A nanobody against a bacterial lipocalin-like protein

The starting nanobody sits across a set of strands and adjoining loops on a lipocalin-like domain-containing protein from Pseudomonadota. All structures and binding effects here are computed, not measured in a laboratory.

Target: MVSSPWVGRWQGPEGTYLEITGGPGTYSVTVQNLDGPRSFNAKAGTDTLVFERDGVLETIHAGSGPETGMKWLADKRDCLIVKTGEGYCRD

Starting nanobody: QVQLVESGGGLVQAGGSLRLSCAASGSISDLVYAGWYRQAPGKQREVVATSFSGSPPNYADSVKGRFTISRDNDKNTVDLQMNNLKPEDTADYYCRAFILLPRGLFGDYWGQGTQVTVSS

Computed backbone of the complex, before any changes:
């Protein structure tokens, strides 16, 4: 499973973050954004981590800063992306 | 390879109850997410209830307190108990599952639907 290297904290703009704990296979994802920190159960596949937020199935994949669609992250290289406009990076 | 089969739909009078069942068959490592969706004529498909492994279920506001989703991971089934049915619950109901397959890939599957009609 790909998610063990993802464990830890990933930084978004303006104090937002994504934090991944647990494993292997079953993880906890904490997302800090406009709604405050929220935690979700997550499951890992080969190259994704999935969780449910407000009834919506969300997926996380690795990518570059430009792939986030966020100008604040455009110079980053090592990121996790939930969707366009929601990304978190380590570099 | 994976198939979802719904059952339990039909015609019921307002105030009545129905239980929908969704069975997943095929080679499955984990039934990670399952949900019931519905689509009434002329409307967009909407989520009704969802179950993510290890988490409390989620419900649309319109069905809270009336509908209960449950799952049986040994049988790979997901049921929707619908109580106190109203005419506005009339729709085609679809089962959806997001399934971890052998070798670690996810698949996203939909059933073909079962009709629920609630008469006044």
């Amino acid at each position: 499973m790909v998610s063990s290297p993802w464990v830890g904290r990933w930084q978004g703009p303006e104090g937002t973050y994504l934090e991944i704990t647990g494993g292997p296979g079953t993880y906890s994802v904490t997302v800090q954004n406009l709604d405050g920190p929220r935690s979700f159960n997550a499951k890992a596949g080969t190259d994704t981590l999935v969780f449910e937020r407000d009834g919506v199935l969300e997926t996380i994949h690795a990518g570059s800063g430009p792939e986030t669609g966020m100008k604040w992250l455009a110079d980053k290289r090592d990121c996790l992306i939930v969707k366009t406009g929601e990304g978190y990076c380590r570099d | 390879q994976v198939q979802l089969v719904e059952s339990g739909g039909g015609l019921v009078q307002a105030g009545g109850s129905l239980r929908l069942s969704c069975a997943a068959s095929g080679s499955i490592s984990d039934l990670v997410y399952a949900g019931w969706y519905r689509q009434a004529p002329g409307k967009q498909r909407e989520v009704v209830a969802t179950s993510f492994s290890g988490s409390p279920p989620n419900y649309a506001d319109s069905v809270k307190g009336r509908f209960t989703i449950s799952r049986d991971n040994d049988k790979n089934t997901v049921d929707l108990q619908m109580n106190n049915l109203k005419p506005e619950d009339t729709a085609d109901y679809y089962c959806r599952a997001f399934i971890l397959l052998p070798r670690g890939l996810f698949g996203d599957y939909w059933g073909q639907g079962t009709q629920v009609t609630v008469s006044s």

Residues are numbered sequentially along each chain, without an antibody scheme. The binder's CDR1 meets target K43, E52 and L57, CDR2 lies over the strands carrying N41 and E52, and CDR3 reaches V50 and the loop around T46. Each mutant is made from the incumbent, the best design so far, and compared with it.

In CDR2, F52 covers target N41 to K43, V50 to E52 and L57, while S55 hydrogen-bonds to target N41. Would you expect F52->I with S55->G to loosen the binder's hold? Yes, the predicted hold is far looser. No reliable pose emerges, perhaps because a broad ring and a hydroxyl disappear together.

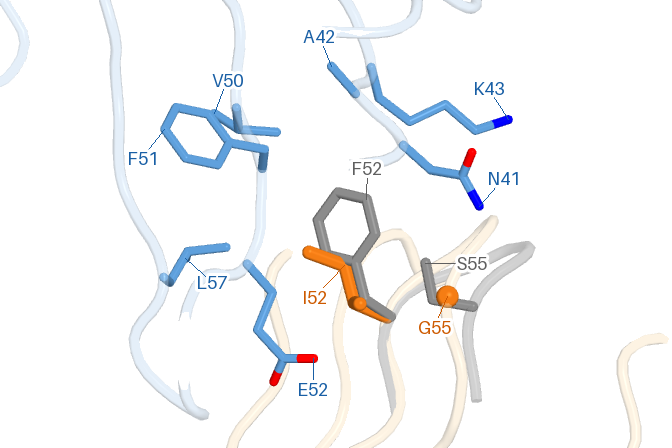
F52->I and S55->G overlaid on the incumbent's pose near target N41 and E52, with old side chains gray, new ones orange and target residues blue. Here and below, any dashes link polar atoms that lie close in one sampled model; some don't hold up in repeat predictions, and the text doesn't count them.

If a mutant carried S55->D, at that contact with target N41, and G104->R, where CDR3's backbone bonds to target T46, would it lose grip? No, its predicted grip stays about the same, and the incumbent stands. Both positions keep their bonds, and R104 adds target M1 and the backbone of A44. Those gains may be offset as D55 nears the like-charged target E52 and neighboring CDR2 contacts with N41 and A42 fade.

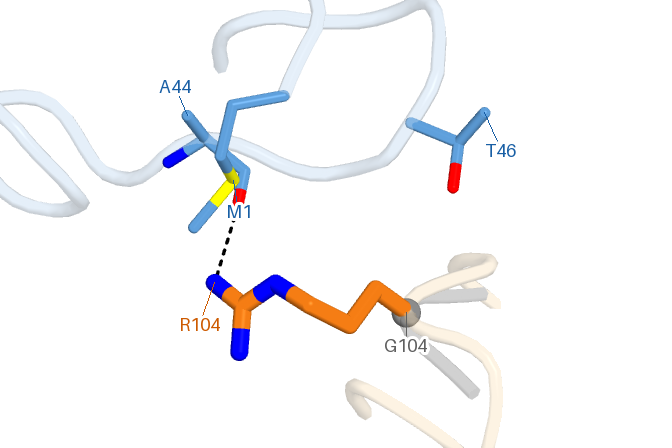
G104->R with target M1, A44 and T46.

Do F52->M, replacing the ring across the target's strands, and G104->D, beside target T46, leave binding unchanged? No, predicted binding drops sharply. D104 keeps the backbone bonds and touches target G45, but M52 reaches only target V50 to E52, and S55 loses its bond. A flexible chain probably covers this surface less well than a ring.

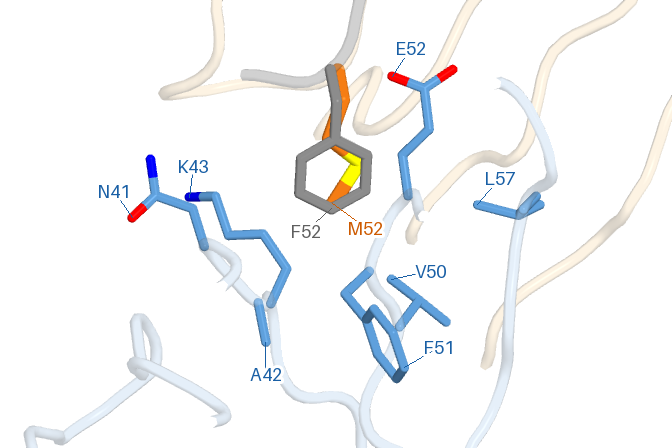
F52->M with target N41 to K43, V50 to E52 and L57.

Binder N58 hydrogen-bonds to target E52. How would the binder fare with N58->D, plus F52->W over the strands, S55->G at target N41 and G104->S at target T46? Likely far worse than the incumbent. Its placement is uncertain; a larger ring and an acid facing an acid are both plausible causes.

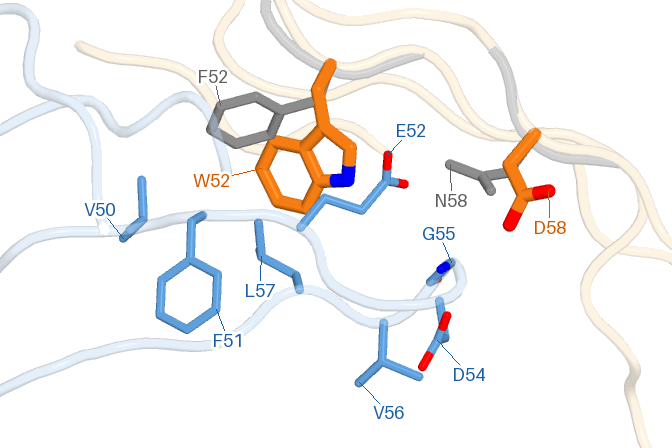
F52->W and N58->D overlaid on the incumbent's pose near target E52, D54 and L57.

Binder T50 also bonds to target E52, and R103's backbone bonds to target T46. Is a mutant with T50->Q and R103->T better, worse or the same? Far worse, by prediction. The model cannot place it convincingly, possibly because glutamine is too long for threonine's spot.

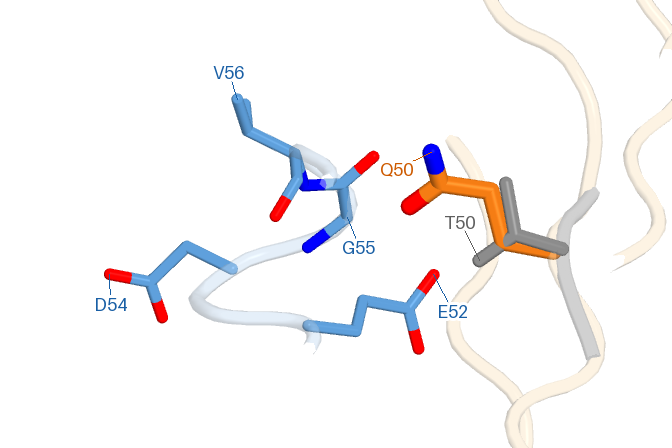
T50->Q overlaid on the incumbent's pose near target E52, D54 and G55.

CDR1's Y33 rests against target E52 and L57. What follows from Y33->Q together with F52->V, S55->T and N58->R, which alter CDR2's contacts around target N41 and E52? Predicted binding becomes much weaker. No dependable pose remains, and removing both aromatic rings from one patch may be why.

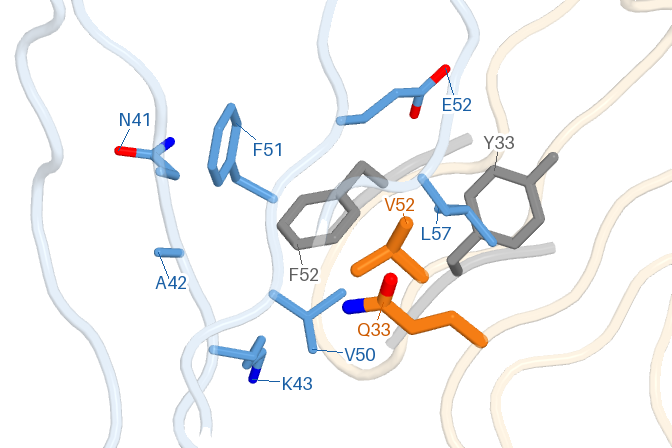
F52->V and Y33->Q with target V50, E52 and L57.

In CDR3, F106 lies against target A44, G45 and V50. Would you expect F106->Y, with R103->W at the backbone link to target T46, to loosen the hold? Yes, the modelled hold loosens. Y106 adds a bond to the target's A44 backbone and touches T48, but W103 only grazes T46 and binder F52 leaves target A42. The new bond apparently does not make up for the losses.

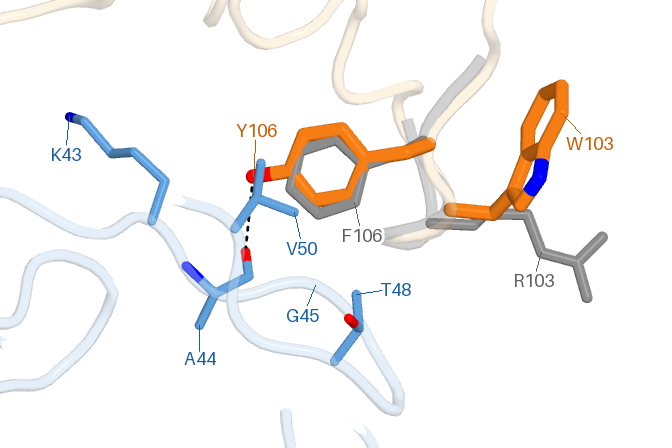
F106->Y and R103->W with target A44, G45, T48 and V50.

If N58->E replaced a hydrogen-bond partner of target E52, and F106->L the ring on target A44 and V50, would the binder lose grip? Yes, its predicted grip loosens greatly. With no trustworthy pose to inspect, charge repulsion and reduced nonpolar cover are both suspects.

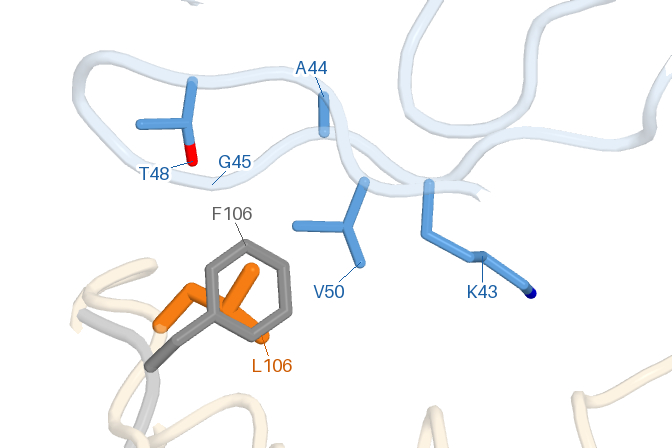
F106->L with target A44, G45 and V50.

Binder S53 only brushes target N41 and K43, next to the broad footprint of F52. Do F52->L and S53->Q leave binding unchanged? No, computed binding falls steeply. Q53 meets target K43 and F98 gains target T59, but L52 touches only target F51. CDR1 also loses its salt bridge to K43 and its contact with E52, suggesting that the ring helps seat the neighboring loop.

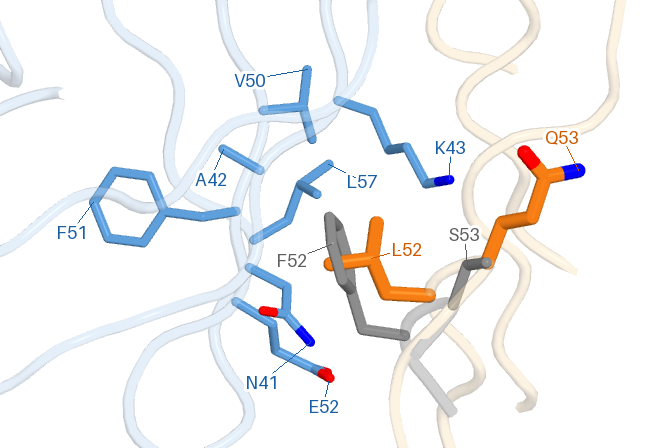
F52->L and S53->Q with target N41, K43 and F51.

How would the binder fare with V32->L, where CDR1 leans on target K43, and N58->S, where CDR2 bonds to target E52? Likely far worse than the incumbent. The pose is unresolved, so crowding by leucine cannot be told apart from serine's shorter reach.

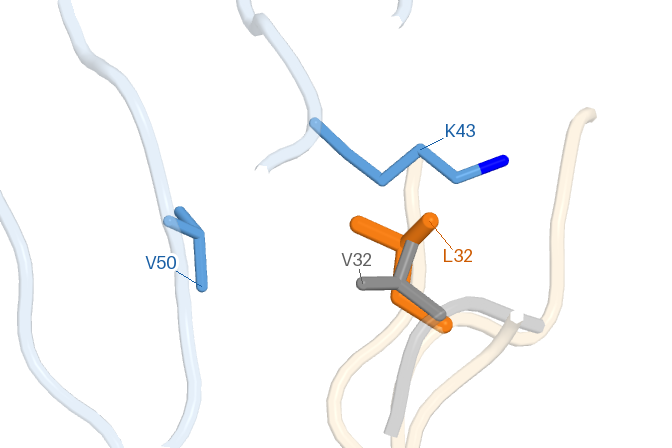
V32->L with target K43 and V50.

Binder D30 forms the salt bridge with target K43, and F98 touches target V50 and L57. Is a mutant with D30->Y and F98->W, plus Y33->G at target E52 and F106->M at target A44, better, worse or the same? The prediction is far worse. No credible pose survives, perhaps because a charge pair and several fitted rings change at once.

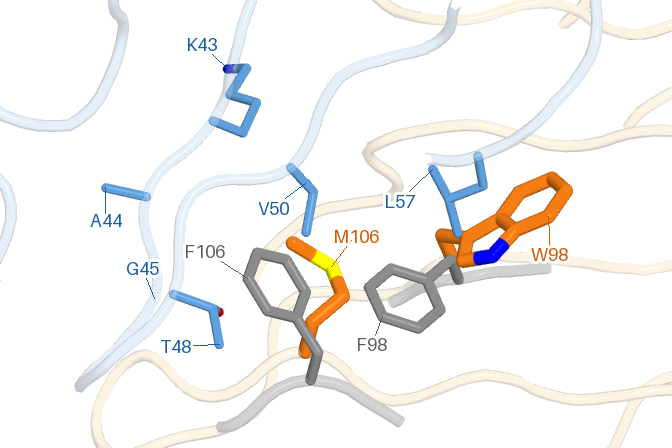
F106->M and F98->W overlaid on the incumbent's pose near target A44, V50 and L57.

What consequence do R103->K and G104->P have, at the positions whose backbone bonds to target T46? Predicted binding becomes weaker. P104 retains its bonds, while K103 makes no lasting contact despite keeping the charge. Proline may also restrict the loop's shape.

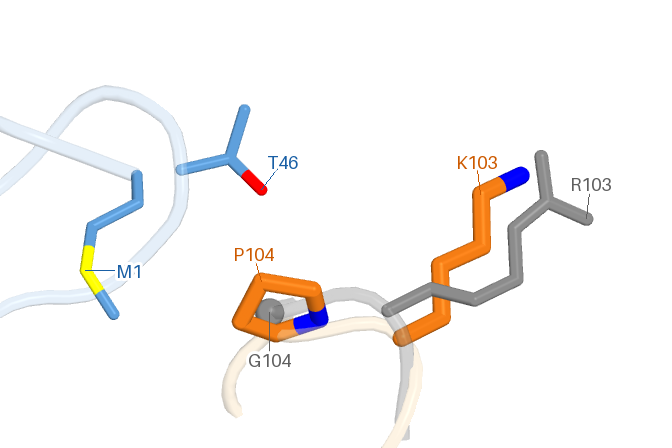
G104->P and R103->K with target M1 and T46.

Would you expect D30->I, at the salt bridge to target K43, and R103->Q, at the link to target T46, to loosen the hold? Yes, it is predicted to loosen. I30 finds no steady partner and Q103 hardly reaches T46. Isoleucine cannot pair with lysine's charge, which likely contributes.

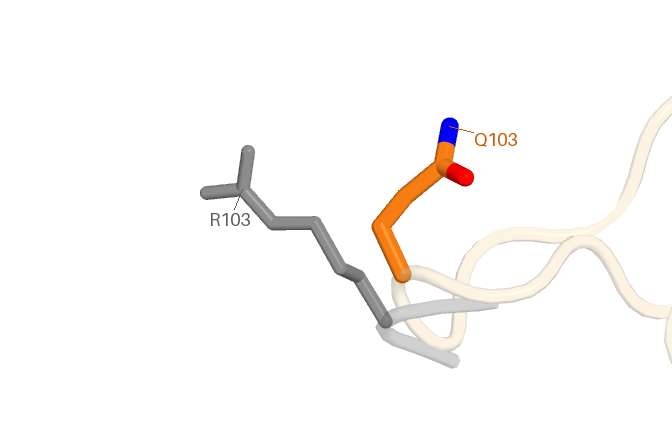
R103->Q, with no target residue close enough to draw.

If Y33->L and F52->Y changed the rings on target E52 and L57, and G104->Y and F106->W the contacts along target A44 to T46, would the binder lose grip? Yes, the modelled grip is far looser. No clear pose is found; the added bulk may not fit, though no single substitution can be blamed.

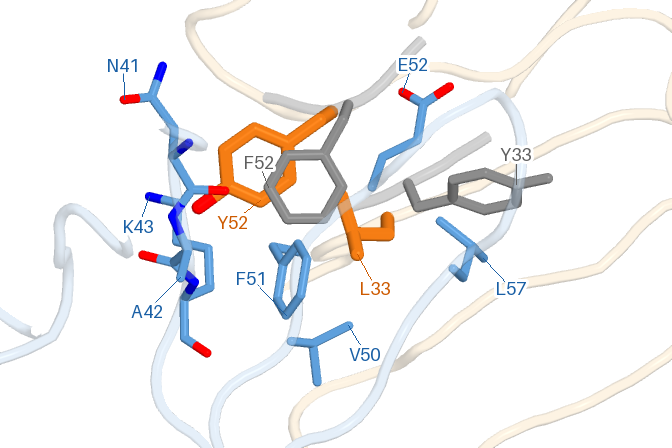
F52->Y and Y33->L with target V50, E52 and L57.

Binder L105 only skims target T46, to which R103's backbone bonds. Do R103->T and L105->Y leave binding unchanged? No, predicted binding goes up, and this mutant becomes the incumbent. T103 scarcely meets T46, but Y105 lies against target T46 and D47, plausibly giving that loop more cover. Since threonine is acceptable here, T50->Q looks the likelier cause of the earlier loss with R103->T.

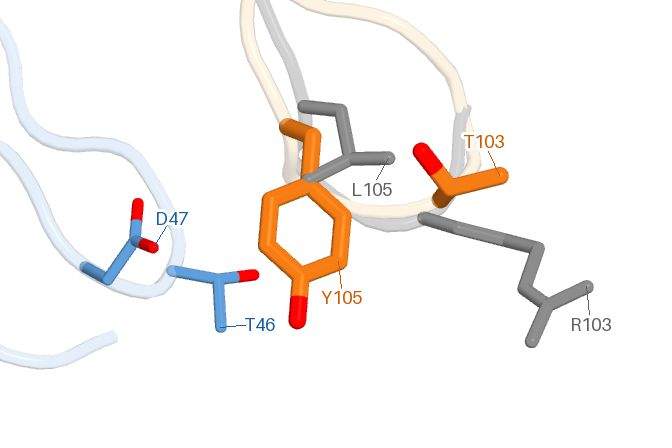
L105->Y and R103->T with target T46 and D47.

In this incumbent, Y33 rests on target E52 and L57, while N58 bonds to target E52 and touches G55. How would the binder fare with Y33->F and N58->H? Likely better, and both are carried forward. F33 keeps the same contacts, suggesting the hydroxyl is dispensable. H58 gives up the bond and lies against target D54 and G55, where a flat ring may suit the exposed turn.

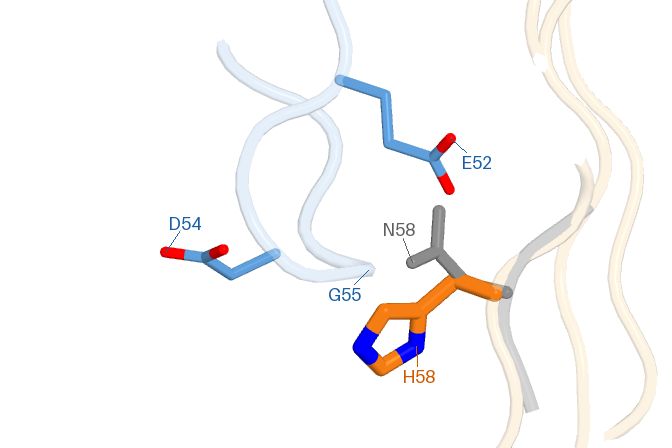
N58->H with target E52, D54 and G55.

Binder S53 brushes target N41 and K43, F98 touches target V50 and L57, G104 bonds to target T46, and Y105 covers T46 and D47. Is a mutant with S53->Q, F98->H, G104->L and Y105->R better, worse or the same? Better, by prediction, so it becomes the incumbent. R105 forms a salt bridge with target D47, a plausible but unisolated source of the gain. L104 keeps the backbone bonds, Q53 stays marginal, H98 retains only target L57, and F52 leaves target K43. The acceptance of Q53 points to F52->L as the earlier problem.

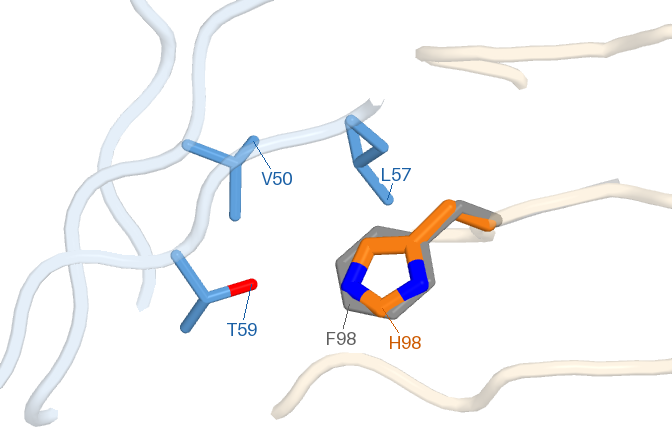
F98->H with target V50, L57 and T59.

What consequence do F52->W, on the target's strands, and H58->K, at target D54 and G55, have? Predicted binding becomes much weaker, and the incumbent stands. The pose is uncertain even though lysine might complement the nearby acids; tryptophan may be too large.

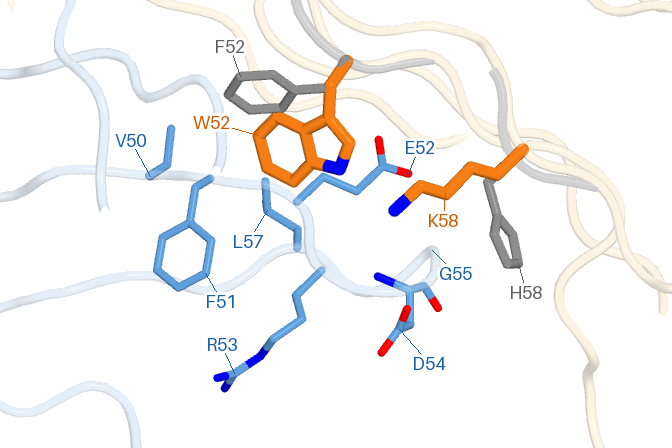
F52->W and H58->K overlaid on the incumbent's pose near target V50, E52 and D54.

The best design carries Y33->F, S53->Q, N58->H, F98->H, R103->T, G104->L and Y105->R in place of the original L105. It is predicted to bind far better than the start, with a confidently modelled interface.

Final nanobody: QVQLVESGGGLVQAGGSLRLSCAASGSISDLVFAGWYRQAPGKQREVVATSFQGSPPHYADSVKGRFTISRDNDKNTVDLQMNNLKPEDTADYYCRAHILLPTLRFGDYWGQGTQVTVSS

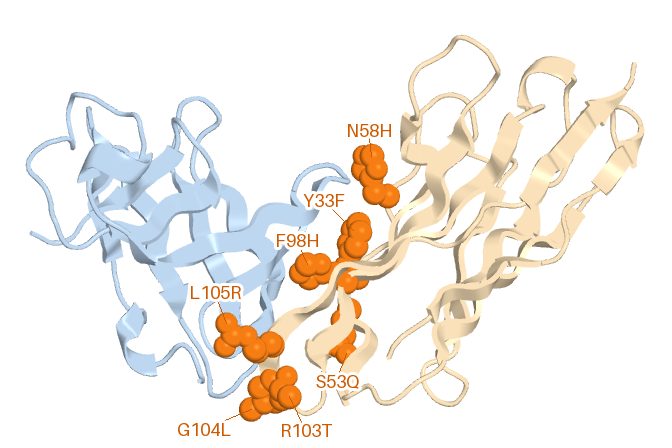
The final complex, with the target pale blue, the binder pale orange and side chains that differ from the start as orange spheres.

What does this target want from a binder? Above all, the predictions favor phenylalanine at 52, spread over the target's strands. Every mutant replacing it fares far worse, although each has other substitutions too. They also favor an aromatic ring at 33 against target E52 and L57, and phenylalanine at 106 over target A44 and V50.

Around those rings, the favored design has aspartate at 30 for target K43, arginine at 105 for target D47, small hydroxyl side chains at 50 and 55 for target E52 and N41, and histidine at 58 on the target's D54 turn. Position 104 bonds to target T46 through its backbone and accepts varied side chains. The predictions argue against resizing the rings at 52 and 106, lengthening 50, or placing an acid at 58 beside target E52.